Scientist: How does a small protein cover a helical patch of oily side chains while also suiting the amides and carboxylates around it? That is the problem posed by this site on the delta subunit of Streptococcus F0F1 ATP synthase.

The target is: MEANRYEQALSYSQRLVREARTSGNLASFFKEVGQVLSVFDQQHLEKFFANNTIPEKDKENILHLFQQEVSPILATFFDQIILKKEYDLVYVSLAEVVHHSQAAMGQYDMKVSTVVPLTSSQKLQLIAKTEGLLGLKVRRVIEEIKPEILGGFIVEVNHKVIDASVRHQLQNVQNEMK

The starting minibinder is: MEREELKEEMLKVFKEYVKENADIDPKTRRLNLIGGLVFFIYVYKFGDFSNVDIIIEVYKELKD

In silico complex, binder last:
């Protein structure tokens, strides 16, 4: 994608996030954007809207169908796309909204150091506890094996450390911000 | 293939989708339906894209 087109998509994404935040519906809006992107990915709508052999009127009519089912924030965005005939920017603008959702909702990668790999159940429990303690959302877990901690785990997320290793189990260096 | 035959075929295919997914979130079902209808026409290429009107007609019949 050319840099000017990408900058316009960023501008759209920033306005979308700002409007969703102001309306108090940020989490609902990000979920909705994810739903629309899932449809685009599975049904190849990115290619449909980017295909210059397809008449603009047809692209407009399809966006009108989506407008009936989405929030006013997305419906207004689609109106702007239609007005400026920027159909190739629909997918990338919404994809950038998802990238913004990580910071806007406090979604972060969680790095976990252990002596042995965590089970899936242990990961889910650790994610839930960390989210509750720190007031953030975990996007994914990055596991690292560190035998030197002797046992337990160390969690690092958003520059915060929770050290529950055997080596440091009596000390909690996490932000006690509890 | 005539327009009416195409519309009948699309209704048959996507009516089954709606029945099989009647219990999922209606917004999700409707968004999927729009995408599926576009994919059906676009991928199978029944000639020119004047058939987009059929997508609108089928969606209106099935969204509820």
């Amino acid at each position: 994608m050319e840099a000017n087109r990408y900058e316009q998509a960023l501008s759209y994404s920033q306005r979308l996030v700002r409007e969703a935040r102001t309306s108090g519906n940020l989490a609902s809006f990000f979920k909705e954007v994810g739903q629309v992107l899932s449809v685009f990915d599975q049904q190849h709508l990115e290619k449909f809207f980017a295909n210059n052999t397809i008449p603009e009127k047809d692209k407009e009519n399809i966006l009108h169908l989506f407008q009936q089912e989405v929030s006013p924030i997305l419906a207004t965005f689609f109106d702007q796309i239609i007005l400026k005939k920027e159909y190739d920017l629909v997918y990338v603008s919404l994809a950038e909204v998802v990238h913004h959702s990580q910071a806007a909702m406090g979604q972060y990668d969680m790095k976990v150091s252990t002596v042995v790999p965590l089970t899936s159940s242990q990961k889910l429990q650790l994610i839930a506890k960390t989210e509750g303690l720190l007031g953030l959302k975990v996007r994914r877990v990055i596991e690292e094996i560190k035998p030197e901690i002797l046992g337990g785990f160390i969690v690092e997320v958003n520059h915060k450390v929770i050290d529950a290793s055997v080596r440091h189990q009596l000390q909690n260096v996490q932000n006690e911000m509890k | 293939m005539e327009r009416e035959e195409l519309k009948e075929e699309m209704l048959k295919v996507f009516k089954e989708y709606v029945k099989e997914n009647a219990d999922i979130d209606p917004k999700t079902r409707r968004l999927n339906l729009i995408g599926g209808l576009v994919f059906f026409i676009y991928v199978y290429k029944f000639g020119d894209f004047s058939n987009v009107d059929i997508i609108i007609e089928v969606y209106k019949e099935l969204k509820d």

Colleague: Every structure and every effect on binding here is predicted by computation, not measured. Each step is compared with the baseline, the best design so far.

Scientist: Start with V38L/V52N. Binder Val38, in helix 2, rests against target Leu45, Phe48 and Ile62, and Val52, in helix 3, against target Asp58 and Ile62. How is binding affected?

Colleague: Negatively, in the prediction, so the baseline stays. Leu38 trades its hydrophobic partners for target Gln43. Asn52 hydrogen-bonds to target Asn61 and the Asp58 backbone, but both edited residues and binder Ile55 lose target Ile62. The new hydrogen bonds probably cannot repay the lost packing.

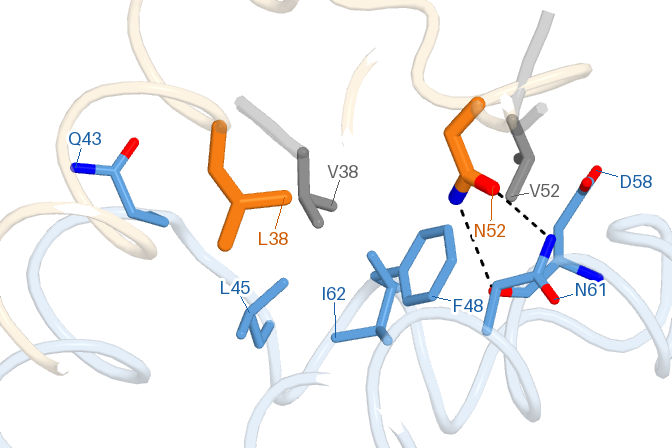
V52N and V38L near target Leu45, Phe48, Asp58 and Ile62, with old side chains gray, new ones orange and target residues blue. Dashes in these pictures mark polar contacts in a single prediction; some don't hold up in repeat predictions, and the text doesn't count them.

Scientist: In helix 2, Gly35 grazes target Val39, Gln43 and Leu45, while binder Phe39 lies against target Gln43 and His44. Would G35P/F39S make binding worse or better?

Colleague: Far worse, as modelled. Pro35 packs against the residues glycine grazed, and Ser39 hydrogen-bonds to target Gln43 but leaves His44. Proline may strain the helix, though this step doesn't separate the edits.

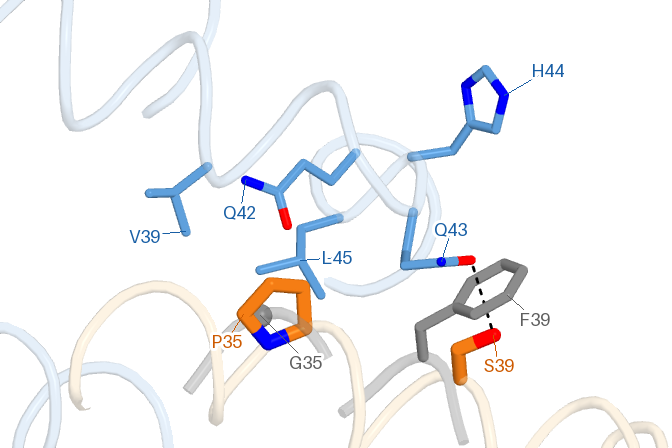
G35P and F39S beside target Val39, Gln43, His44 and Leu45.

Scientist: F39M/I56M changes that same phenylalanine along with Ile56, which meets target Asn61 and Leu65 from helix 3. Is binding preserved, improved or reduced?

Colleague: Predicted binding is reduced. Both methionines keep their predecessors' partners, so the contacts don't explain the loss.

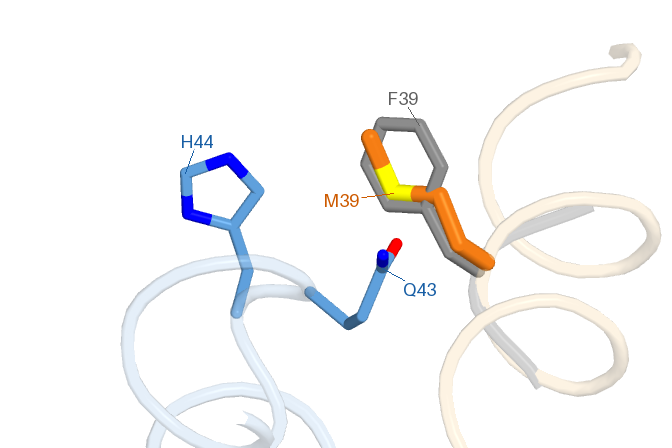
F39M beside target Gln43 and His44.

Scientist: F39N/V52M replaces the ring beside target Gln43 and His44, and the valine beside target Asp58 and Ile62. Is that bad news for binding?

Colleague: No, the prediction is good news, and this becomes the baseline. Asn39 hydrogen-bonds to target Gln43, while Met52 keeps the valine's partners and adds target Phe48. Pairing two amides and reaching farther into the hydrophobic patch could both help.

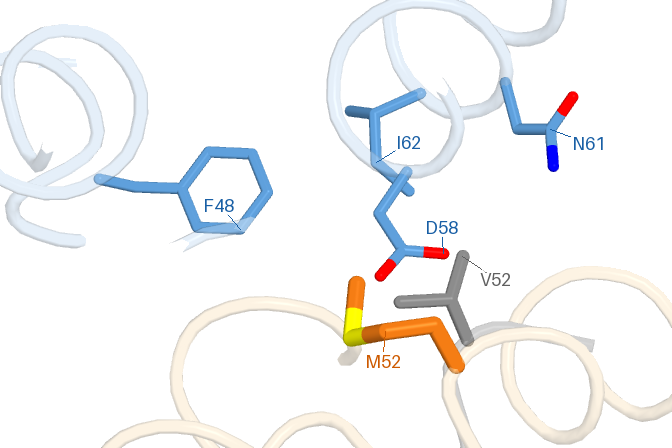
V52M among target Phe48, Asp58, Asn61 and Ile62.

Scientist: Binder Leu31, in helix 2, leans on target Phe66. How is binding affected by L31H?

Colleague: Very negatively, by the computation. His31 still touches target Phe66 and hydrogen-bonds to Gln35 and the Glu69 backbone. However, binder Thr28 loses its bond to target Gln35, and binder Lys27 and Ile55 lose packing. A polar ring seems to unsettle its neighbors here.

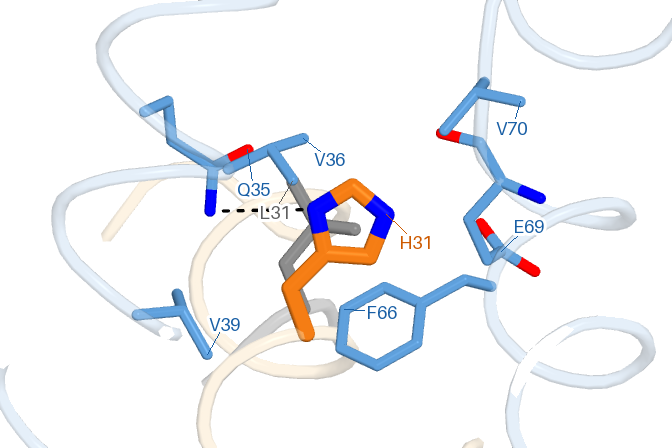
L31H near target Gln35, Phe66 and Glu69.

Scientist: One helical turn along, Ile34 covers target Leu65 and Phe66. Would I34D make the binder worse or better?

Colleague: It is predicted to be much worse. The variant cannot be placed reliably on the target, so its contacts are unknown. Burying a carboxylate against oily side chains, near target Glu69, is probably costly.

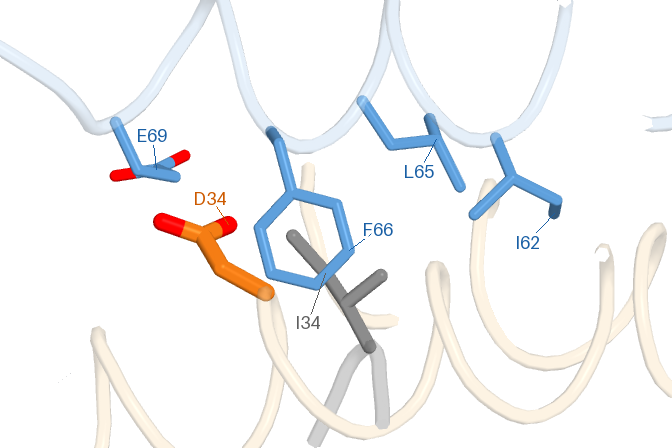
I34D laid onto the earlier design's pose, near target Ile62, Leu65, Phe66 and Glu69.

Scientist: Phe49, in a binder loop, contacts target Phe48 and Ile54. Is binding preserved, improved or reduced following F49P?

Colleague: Preserved, in the model, and the baseline keeps phenylalanine. Pro49 touches target Pro55 instead. A loop may accommodate proline readily, with the new contact offsetting those lost.

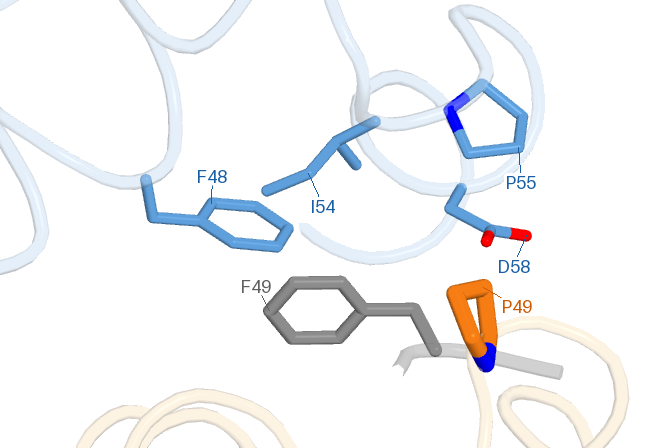
F49P near target Phe48, Ile54 and Pro55.

Scientist: Binder Leu31 sits on target Phe66, and binder Asn39 bonds to target Gln43. Is L31I/N39F bad news?

Colleague: Yes, very bad news for predicted binding. Ile31 touches target Val39, Phe66 and Glu69, while binder Phe39 regains target His44 but cannot make the Gln43 hydrogen bond. Binder Lys27 also loses its salt bridge to target Glu32. Either polar loss might matter.

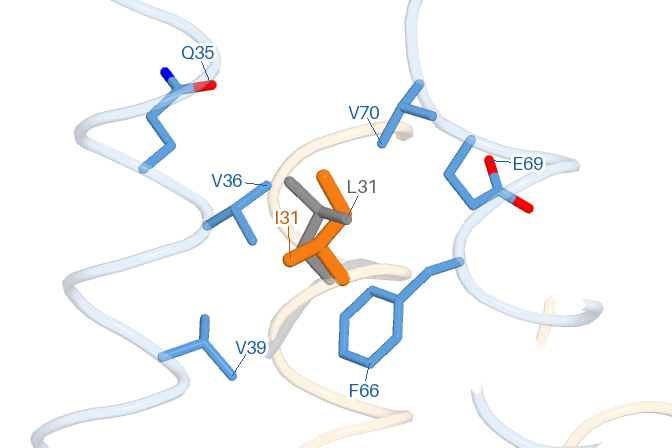
L31I among target Val39, Phe66 and Glu69.

Scientist: Then how is binding affected by L31I alone, changing only the leucine on target Phe66?

Colleague: It isn't, really, as modelled, and the baseline stays. Ile31 makes the same contacts as in the pair, and the salt bridge again disappears. That points to N39F as the source of the previous drop, at least alongside Ile31.

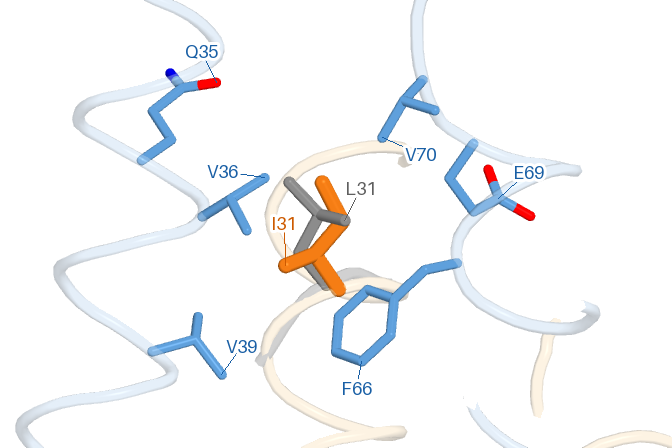
L31I with target Gln35, Val39, Phe66 and Glu69.

Scientist: N39F/K60E removes the amide bonded to target Gln43 and changes Lys60, a helix 3 residue with no lasting target contact. Would binding be worse or better?

Colleague: Worse, the prediction says. Phe39 lies against target Gln43 and His44, and binder Glu60 and Lys63 both hydrogen-bond to target Gln68. Giving up Asn39 again looks like the cost.

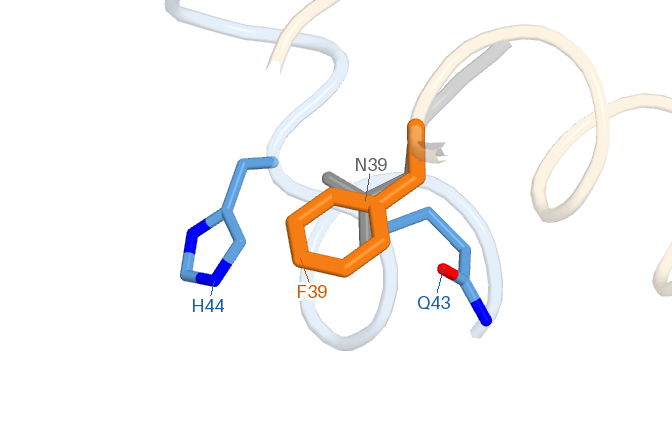
N39F beside target Gln43 and His44.

Scientist: In the baseline, Tyr42 of helix 2 only brushes target Asn51 and Ile54. Does Y42M preserve, improve or reduce binding?

Colleague: It improves computed binding and is carried forward. Met42 settles against target Phe48 and Ile54, although binder Tyr59 loses its packing against target Glu69. A flexible, nonpolar chain probably fits this hydrophobic corner better than a rigid phenol.

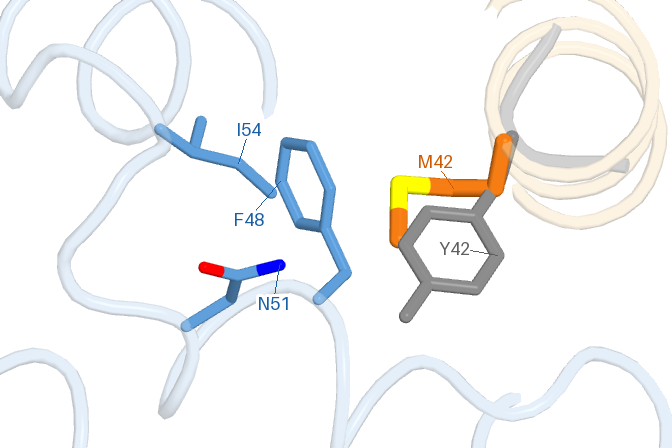
Y42M near target Phe48, Asn51 and Ile54.

Scientist: Neither Glu2, at the binder's amino end, nor Ile41, in helix 2, consistently touches the target. Is E2T/I41Y bad news?

Colleague: No, it's predicted to be good news, and both edits join the baseline. Neither new residue makes steady target contact, but binder Phe49 gains target Thr53 and Pro55. The effect may be indirect, through the loop's position, and neither edit can take the credit alone.

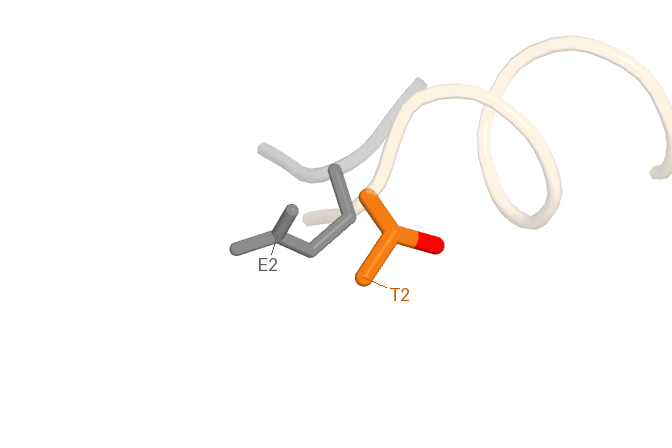
E2T, with no target residue close enough to be drawn.

Scientist: Tyr59, in helix 3, rests on target Leu65 and hydrogen-bonds to target Glu69. The binder's terminal Asp64 has no steady target partner. How does Y59F/D64N affect binding?

Colleague: Hardly at all, in the prediction, so neither edit is kept. Phe59 retains target Leu65 without the hydrogen bond, and Asn64 finds no partner. The hydroxyl appears dispensable.

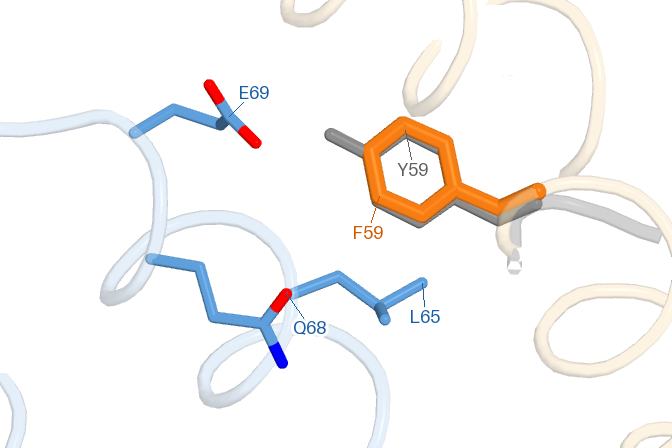
Y59F near target Leu65, Gln68 and Glu69.

Scientist: L31I/Y59F changes that same tyrosine together with the leucine against target Phe66. Would that be worse or better?

Colleague: Neither, as computed, and the baseline holds. Ile31 adds target Val39 and Glu69, and Phe59 stays on target Leu65. The hydroxyl's bond and binder Lys27's salt bridge both go, suggesting that neither is essential while the hydrophobic packing remains.

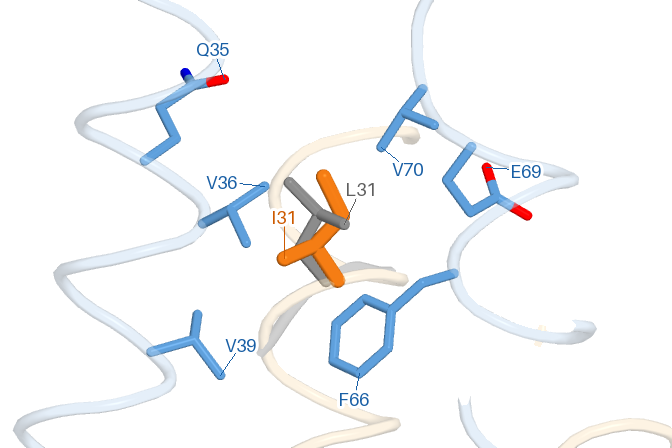
L31I beside target Val39, Phe66 and Glu69.

Scientist: Binder Ile56 spans target Asn61 and Leu65. Is binding preserved, improved or reduced following I56V?

Colleague: It is expected to be preserved, and isoleucine stays. The shorter Val56 loses target Asn61 but holds Leu65, so the Asn61 contact probably adds little.

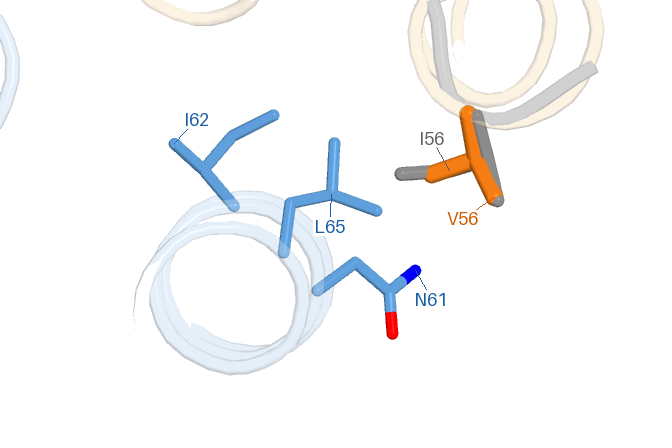
I56V near target Asn61, Ile62 and Leu65.

Scientist: Binder Lys60 still has no stable target contact. Is K60E by itself bad news?

Colleague: No, neither good nor bad in the model, and it isn't adopted. Binder Glu60 and Lys63 again bond to target Gln68, perhaps merely replacing bonds to water. Although the baseline has since changed, this supports blaming N39F for the loss with N39F/K60E.

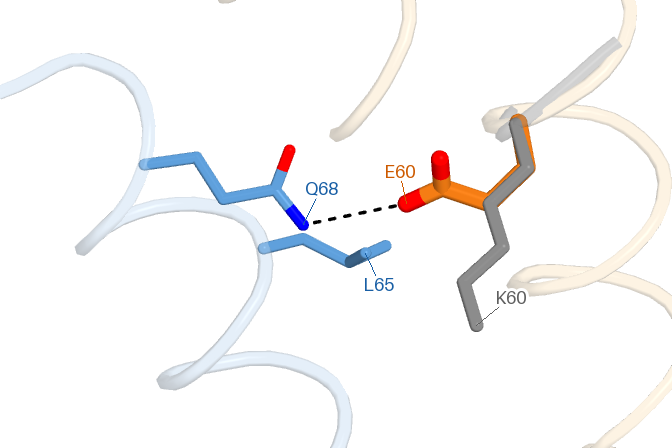
K60E beside target Leu65 and Gln68.

Scientist: Which design comes out best overall?

Colleague: The one carrying E2T/F39N/I41Y/Y42M/V52M. It is predicted to bind far better than the start, with a confidently modelled interface.

Its sequence is: MTREELKEEMLKVFKEYVKENADIDPKTRRLNLIGGLVNFYMVYKFGDFSNMDIIIEVYKELKD

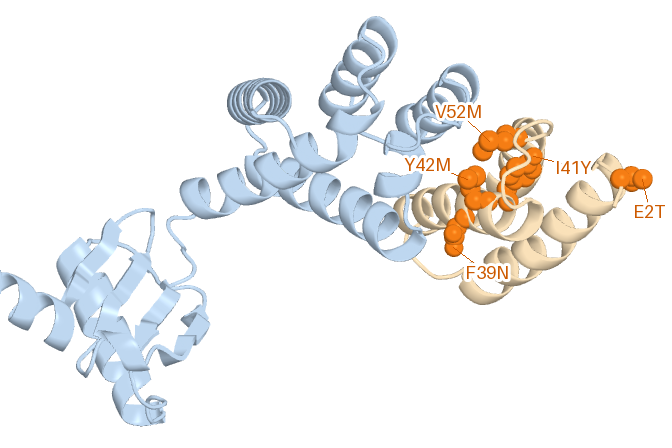
The whole final complex, with the target pale blue, the binder pale orange and side chains that differ from the start as orange spheres.

Scientist: So what does this target want from a binder?

Colleague: The predictions favor a continuous nonpolar face. Binder Leu31, Ile34, Val38, Ile55 and Ile56, with the ring at 59, cover target Leu45, Phe48, Ile62, Leu65 and Phe66. Methionines at binder positions 42 and 52 reach target Phe48, and binder Phe49 meets the target loop from Thr53 to Pro55. Isoleucine at 31, proline at 49, valine at 56 and phenylalanine at 59 are tolerated.

At the polar rim, they favor asparagine at binder position 39, paired with target Gln43, whereas extra bonds to target Gln68 bring no clear gain. Binder Thr2 and Tyr41 help as a pair without steady target contact.

They argue against histidine at 31, aspartate at 34 and a return to phenylalanine at 39. V38L/V52N, G35P/F39S and F39M/I56M are also disfavored, though only judged as pairs. Above all, they favor adding hydrogen bonds only where the hydrophobic packing survives.